The target is an archaeal chorismate mutase.

Target sequence: MPLKEVRARIENLDNKILELIEQRTGLSKEVLDAKKASGLPINDVEQNKVVLDRVTNAATERGLDGESVRRVFEILIKMNIERQHELSGEGNLP

Starting nanobody, numbered sequentially along the chain: QVQLVETGGGLVQPGGSLRLSCTASGFAISLYRMTWYRQAPGKQRELVAVISSNGDKTNYTDSVRGRFTISRDNTKNMVYLQMNSLKPEDTAVYYCNVPRSNSWGQGTQVTVSS

Computed backbone of the complex, before any changes:
Amino acid sequence: MPLKEVRARIENLDNKILELIEQRTGLSKEVLDAKKASGLPINDVEQNKVVLDRVTNAATERGLDGESVRRVFEILIKMNIERQHELSGEGNLP
Amino acid sequence: QVQLVETGGGLVQPGGSLRLSCTASGFAISLYRMTWYRQAPGKQRELVAVISSNGDKTNYTDSVRGRFTISRDNTKNMVYLQMNSLKPEDTAVYYCNVPRSNSWGQGTQVTVSS
């Protein structure tokens, strides 16, 4: 397969990844609203740990570097946490 | 399993200094803003200092601005509070935590007495 064709396929995958990131980040408002309705705090440290352990294990099962995938999801979770702060009027440090 | 342990408190004279440490276990602090709070007897817990997740931004309550410095070391999973020019009004139990969270450590007592 020519390099140009491989690069085009990667670009298509990158666009799909961006779409999924957008959808995932967009759920920050729904998560925040559900937490407010249930009286739960924004930062659920235990649940974030559960998610990271799960994706690390799933990445390893798929033959990926678990630590690298964990770092990707850490960034995604960090983005969602900061988005929830922004939606709560805490975009700046109090 | 999630735990925050504050250390470094003690008895000091006015004008003295203390360095508080917060050790987190069971989670990575790198995902979160981190905050120091304090609670004096008979008073509500109040914000003292906050630091962004990567450490590039900080803020302080007015009564400690210029005297206290919050910092973090994400690789060691630790947060610090350097307290200089201590005053009797700073006497309190100091806690670190993730903002907007329900988990609290035992705190560390700081007593400033003349």

All the structures and binding effects here are predictions from computer models, not measurements.

In the event of S101Y, predicted affinity for the target drops sharply. The binder's S101, in CDR3, only grazes target P41 and N43, and with tyrosine there the complex can't be placed reliably. The large ring may not fit so close to that target loop, but there are no trustworthy new contacts to check this against. The starting design remains the parent sequence.

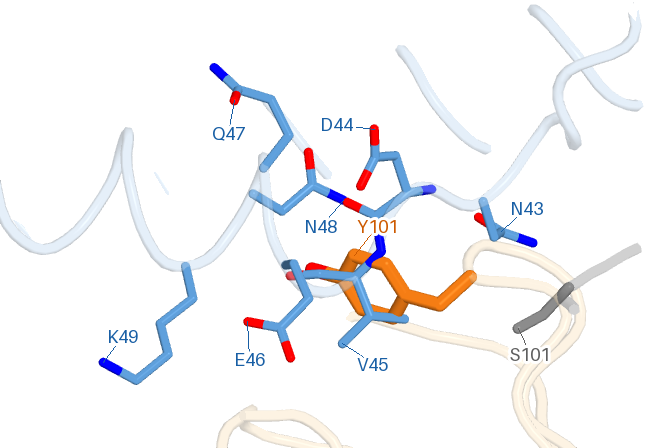
S101Y laid onto the parent's pose near target N43 through K49, with the old side chain gray, the new one orange and target residues blue. Each close-up shows one of several predicted models, with close polar atoms joined by dashes; the discussion ignores those that don't recur across predictions.

Basically, R100F pushes predicted binding far downward. The binder's R100, also in CDR3, makes backbone-to-backbone hydrogen bonds with target I42 and N43, rests against I42 and forms a salt bridge with E90. Phenylalanine can't make that salt bridge, and its rigid ring may be awkward here. The mutant's pose is too uncertain to say which matters, and it is dropped.

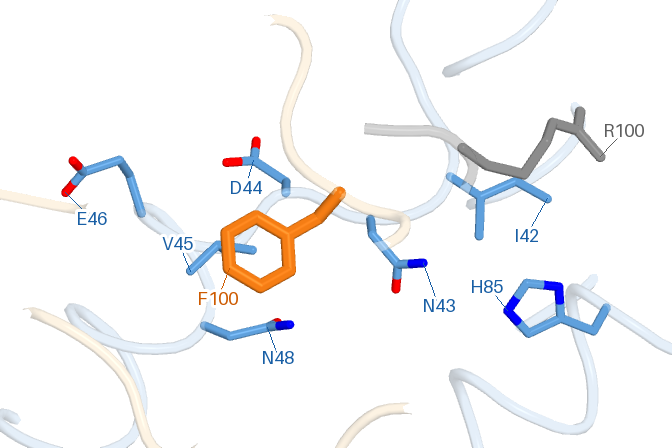
R100F laid onto the parent's pose near target I42, N43 and H85.

Our calculations indicate that P99Y strongly favors complex formation with the target. Proline at this CDR3 position offers just a backbone hydrogen bond to target N43. Tyrosine keeps that, lies against target H85 and P94, and hydrogen-bonds to E90. Nearby, the binder's R100 trades contact with target I42 for H85, and its S101 gains a hydrogen bond to the N43 backbone. Tyrosine probably suits the spot because histidine and proline rings make good surfaces for an aromatic, while glutamate welcomes a hydroxyl. This mutant becomes the parent sequence.

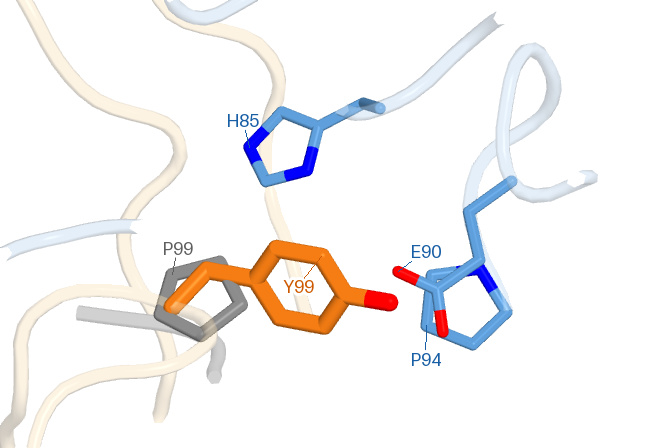
P99Y with target H85, E90 and P94.

Here's my read on R33I: probably a large loss in affinity. The binder's R33, in CDR1, forms a salt bridge with target E82, touches H85 and L93, and hydrogen-bonds to the backbone of E90 and G91. Isoleucine manages only packing against N92 and L93. New contacts elsewhere, including binder S53 with target K78 and binder R100 with target I42 and S88, don't compensate. I infer that this site wants arginine's reach and hydrogen-bond donors, so R33 stays.

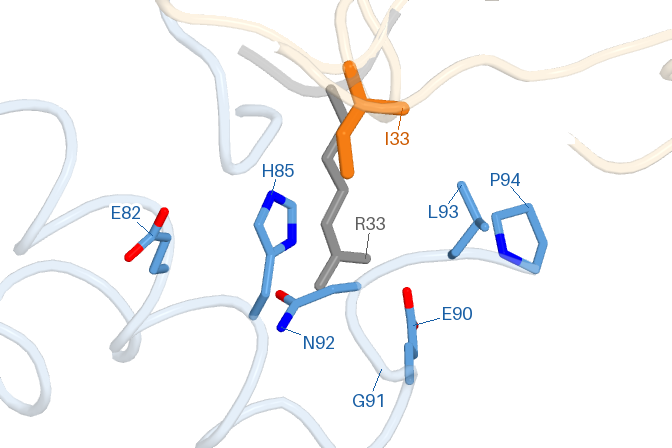
R33I with target E82, H85 and the E90 to P94 stretch.

What the R100N variant does to predicted binding, relative to the parent sequence, is improve it. The CDR3 arginine's salt bridge to target E90 and its contact with H85 both go. Asparagine keeps the backbone pairing with N43, nestles against I42 and hydrogen-bonds to the I42 backbone. So the salt bridge looks dispensable, and its loss alone is unlikely to explain R100F. A short amide that engages the target's main chain seems a better fit. N100 joins Y99 in the parent sequence.

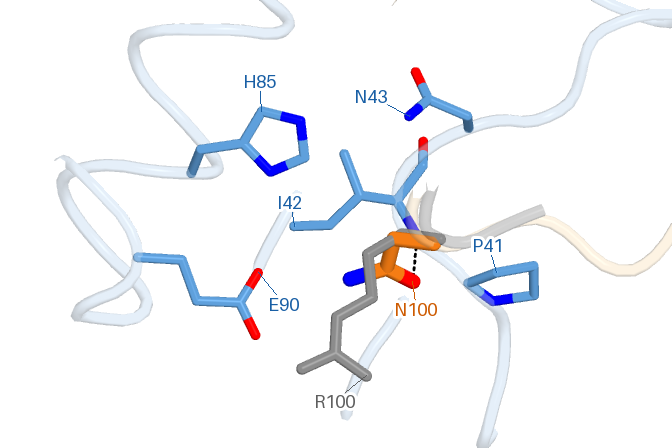
R100N with target I42, N43, H85 and E90.

Against the target, Y32N makes for a much worse binder in the prediction. The binder's Y32, in CDR1, covers target N43, V45 and I81 and hydrogen-bonds to N48. Asparagine replaces all that with a hydrogen bond to N43. It is presumably too short to reach N48 and too small and polar to cover the valine and isoleucine. The parent sequence keeps its tyrosine.

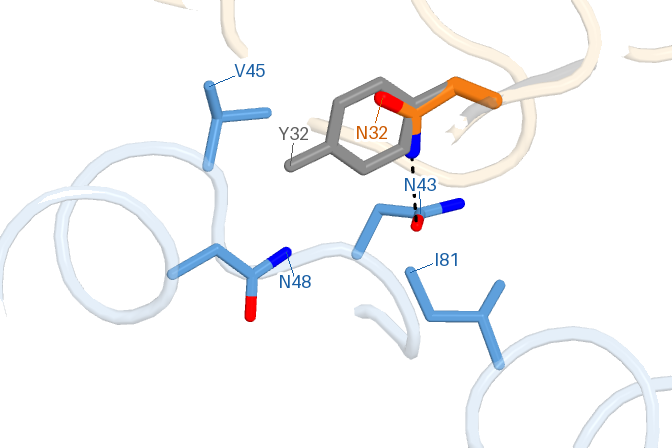
Y32N with target N43, V45, N48 and I81.

In the event of Y99K, affinity for the target will probably decrease. Lysine at this CDR3 position retains the backbone hydrogen bond to target N43 and the contact with H85, but loses tyrosine's hold on E90 and P94. Binder L47 and V50 also let go of P94, and binder L31 of target I77. Despite the opposite charges, no salt bridge to E90 appears. Like the original proline, lysine lacks the broad aromatic face and hydroxyl that seem to pay off here, so Y99 stays.

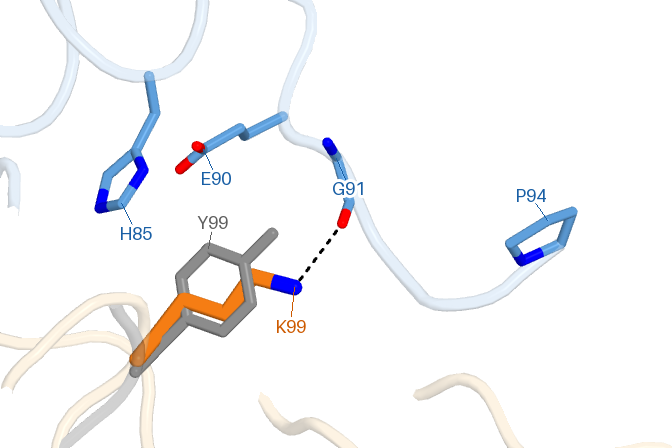
Y99K with target H85, E90, G91 and P94.

Basically, Y32F sends predicted binding a long way down. Phenylalanine preserves the CDR1 ring's packing against target N43, V45 and I81, but the hydrogen bond to N48 disappears, as does the one from binder S101 to the N43 backbone. Since the only chemical difference is a hydroxyl, this is good evidence within the model that the ring alone isn't enough. The mutation isn't kept.

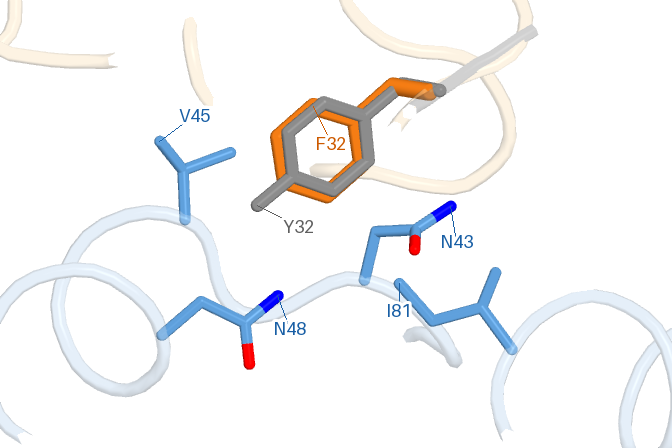
Y32F with target N43, V45, N48 and I81.

Our calculations indicate that L31F disfavors complex formation with the target. The binder's L31, in CDR1, sits against target E74 and I77 on a helix. Phenylalanine touches both and adds K78, so the contacts don't explain the loss. A stiff, flat ring may simply be the wrong shape for that surface. Leucine stays in the parent sequence.

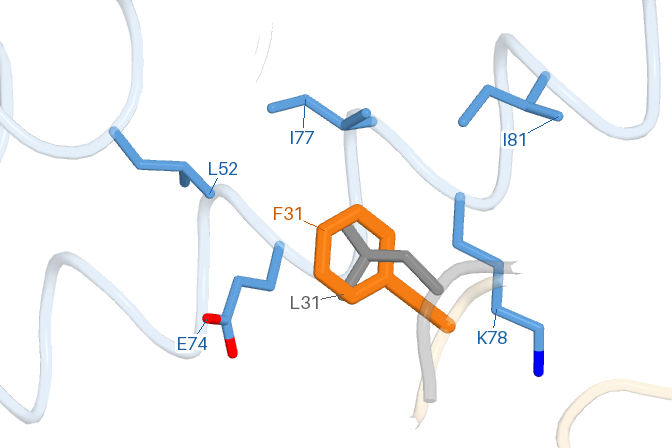
L31F with target E74, I77 and K78.

Here's my read on S52Q: probably no real difference in affinity. The binder's S52, in CDR2, is only just in reach of target L93. The longer glutamine makes fuller contact with that leucine, but its amide finds no hydrogen-bond partner on the target. The extra touch apparently adds little, and the parent sequence keeps serine.

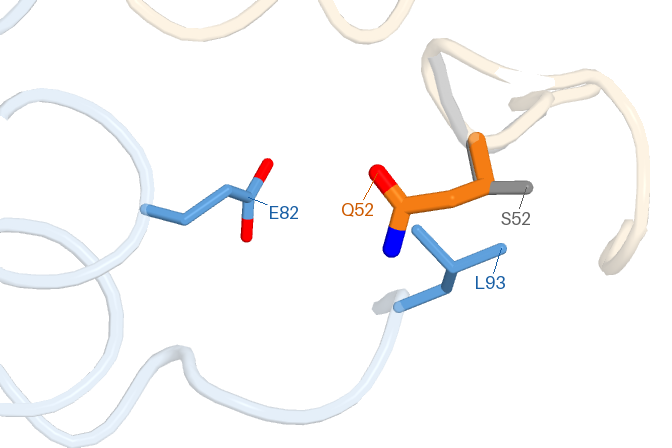
S52Q with target E82 and L93.

What the N100G variant does to modelled binding is reduce it. Asparagine's packing and hydrogen bonds with target I42 and N43 give way to glancing contact with P41, I42 and N43, and binder S101 loses its hydrogen bond to the N43 backbone. Glycine removes the side chain and makes the main chain more flexible, either of which could loosen this part of CDR3. Being small is evidently not enough, and N100 stays.

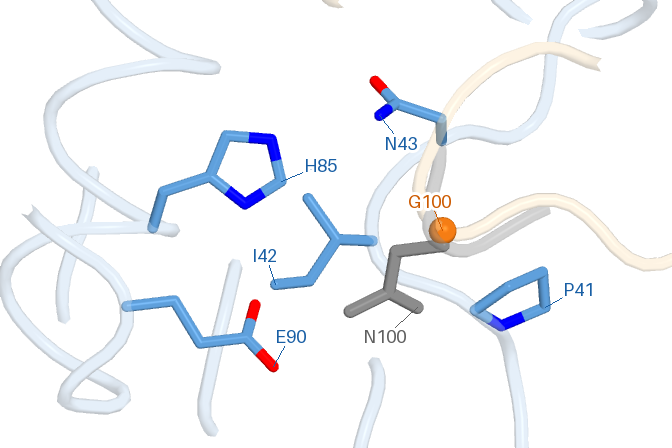
N100G with target P41, I42 and N43.

Against the target, N100Y makes for a far weaker predicted binder. Tyrosine holds on to the backbone pairing with target N43 and touches I42, H85 and E90, but lacks asparagine's hydrogen bond to the I42 backbone. In CDR2, binder N59 also stops packing against target P94. Taken with R100F, this suggests that aromatic bulk suits position 100 poorly, even though it works next door at 99. The parent sequence is unchanged.

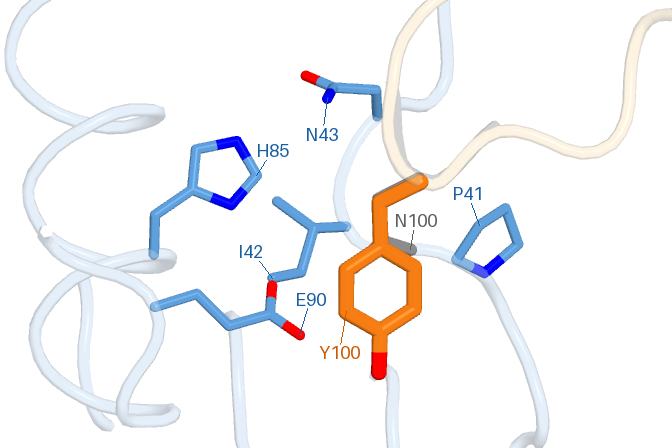
N100Y with target I42, N43, H85 and E90.

In the event of N102Q, affinity for the target will probably stay put. The binder's N102, in CDR3, leans on target P41, and glutamine does the same. Lengthening the amide side chain by a carbon neither makes nor breaks a contact, so I take this spot to be fairly forgiving of a conservative swap. N102 is retained.

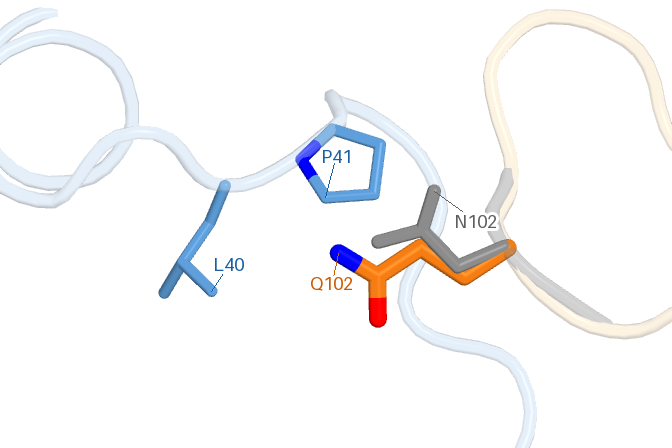
N102Q with target L40 and P41.

Basically, L31M pushes predicted binding upward. Methionine keeps the CDR1 leucine's contacts with target E74 and I77 and extends to N48 and L52. Its unbranched, flexible side chain can probably thread between these helical residues in a way that neither leucine nor phenylalanine can, reaching more hydrophobic surface without a bulky ring. M31 goes into the parent sequence alongside Y99 and N100.

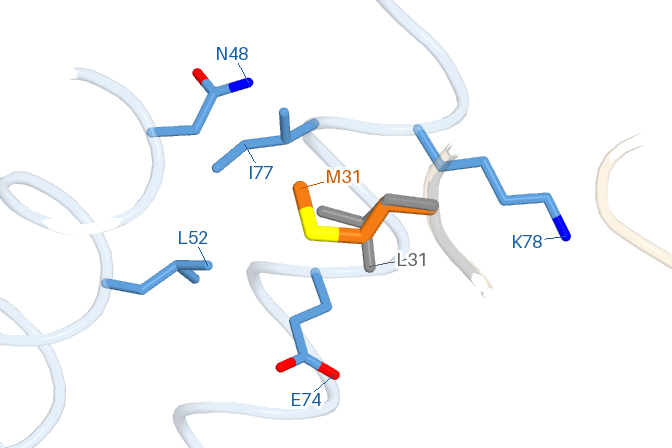
L31M with target N48, L52, E74 and I77.

Our calculations indicate that Y32L heavily disfavors complex formation with the target. Leucine only skims target N43, N48 and I81, giving up the CDR1 tyrosine's close packing and its hydrogen bond to N48. The neighboring binder M31 also loses target L52 and picks up K78. With asparagine, phenylalanine and leucine all faring badly, the likely requirement is the ring and hydroxyl together. Y32 stays.

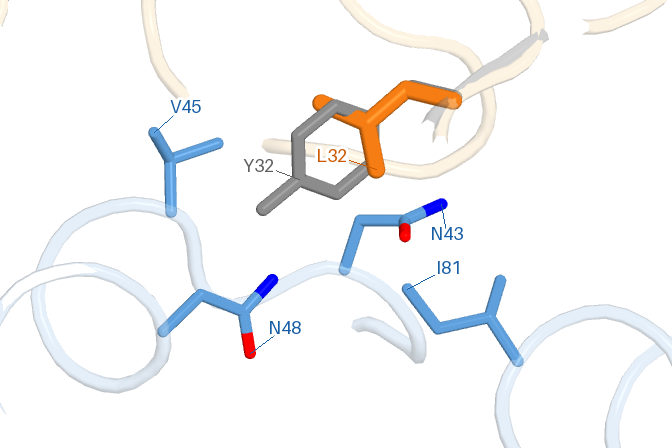
Y32L with target N43, V45, N48 and I81.

Here's my read on N100L: probably a loss in affinity. Leucine preserves the CDR3 backbone pairing with target N43, but loses both the packing against I42 and the hydrogen bond to its backbone. Binder Y99 also loses its packing with target E90. Leucine is close to asparagine in size and branching, which points to the polar amide as the useful feature. The parent sequence keeps N100.

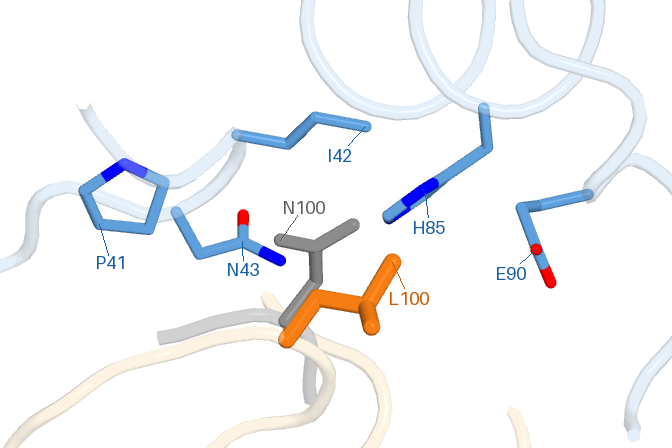
N100L with target P41, I42, N43 and E90.

What the S52T variant does to predicted binding is essentially nothing. Threonine's extra methyl turns the CDR2 serine's faint contact with target L93 into proper packing, while binder N59 loses its packing against target P94. As with glutamine, getting closer to L93 from this position brings no clear benefit, so serine remains.

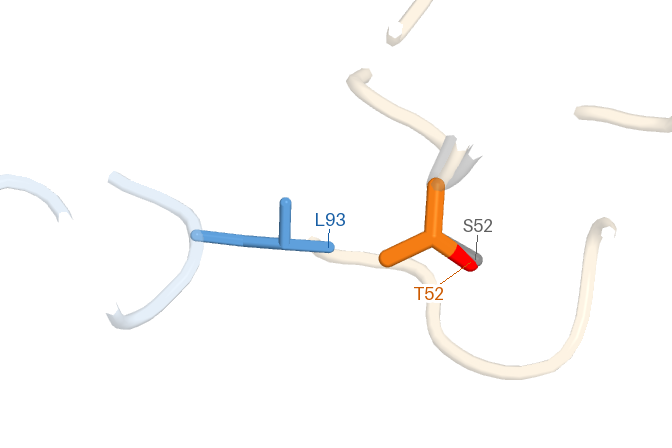
S52T with target L93.

Against the target, K57M makes for a much poorer binder in the model. The binder's K57, in CDR2, merely brushes target L93, yet the methionine mutant yields no dependable bound arrangement. Such a slight contact doesn't explain so large an effect. The lysine may matter through overall charge or the shape of CDR2, but that is a guess. The mutation is dropped.

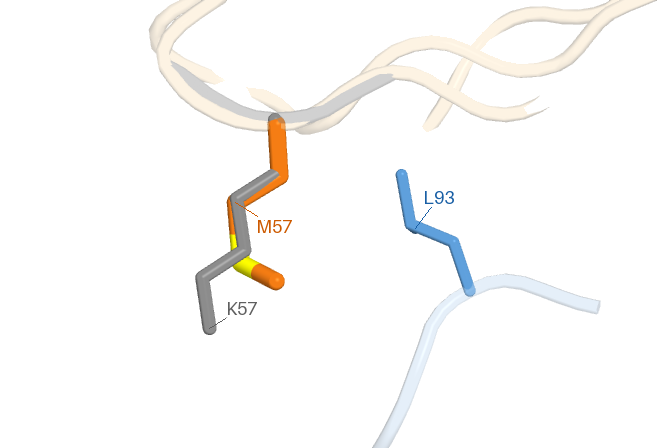
K57M laid onto the parent's pose near target L93.

The best design overall carries L31M, P99Y and R100N. It is predicted to bind far better than the starting nanobody, and its interface is modelled with confidence.

Final sequence: QVQLVETGGGLVQPGGSLRLSCTASGFAISMYRMTWYRQAPGKQRELVAVISSNGDKTNYTDSVRGRFTISRDNTKNMVYLQMNSLKPEDTAVYYCNVYNSNSWGQGTQVTVSS

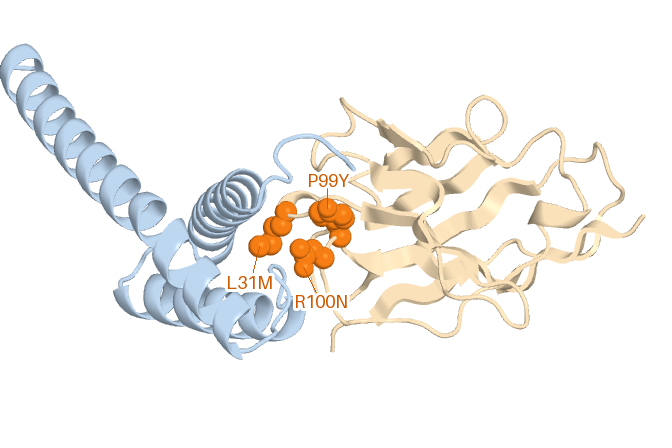
The whole final complex, with the target pale blue, the binder pale orange and the side chains that differ from the start shown as orange spheres.

On the target's helices, the predictions favor tyrosine at binder position 32, with its ring against N43, V45 and I81 and its hydroxyl bonded to N48. Beside it, position 31 does best with a flexible hydrophobic methionine that reaches target L52 as well as E74 and I77.

Around the target's E82, H85 and the loop from E90 to P94, they favor arginine at binder 33 for the salt bridge and backbone hydrogen bonds, and tyrosine at binder 99 to cover H85 and P94 while bonding to E90. Along the target's P41 to N43 loop, they favor hydrogen bonds involving the main chain, with asparagine at binder 100 and a small serine at 101. Binder V2, F27, L47, V50, N59 and V98 add contacts in the model but were never varied.

The predictions argue against aromatics at binder 31, 100 and 101, glycine or leucine at 100, and lysine or proline at 99. They also argue against giving up Y32's hydroxyl, R33's polar contacts or K57, though the reason for that last one is unclear. The swaps tried at binder 52 and 102 make little difference. What this target appears to reward is a side chain whose shape and hydrogen-bonding groups match the site, and extra contact alone is no guarantee of a predicted gain.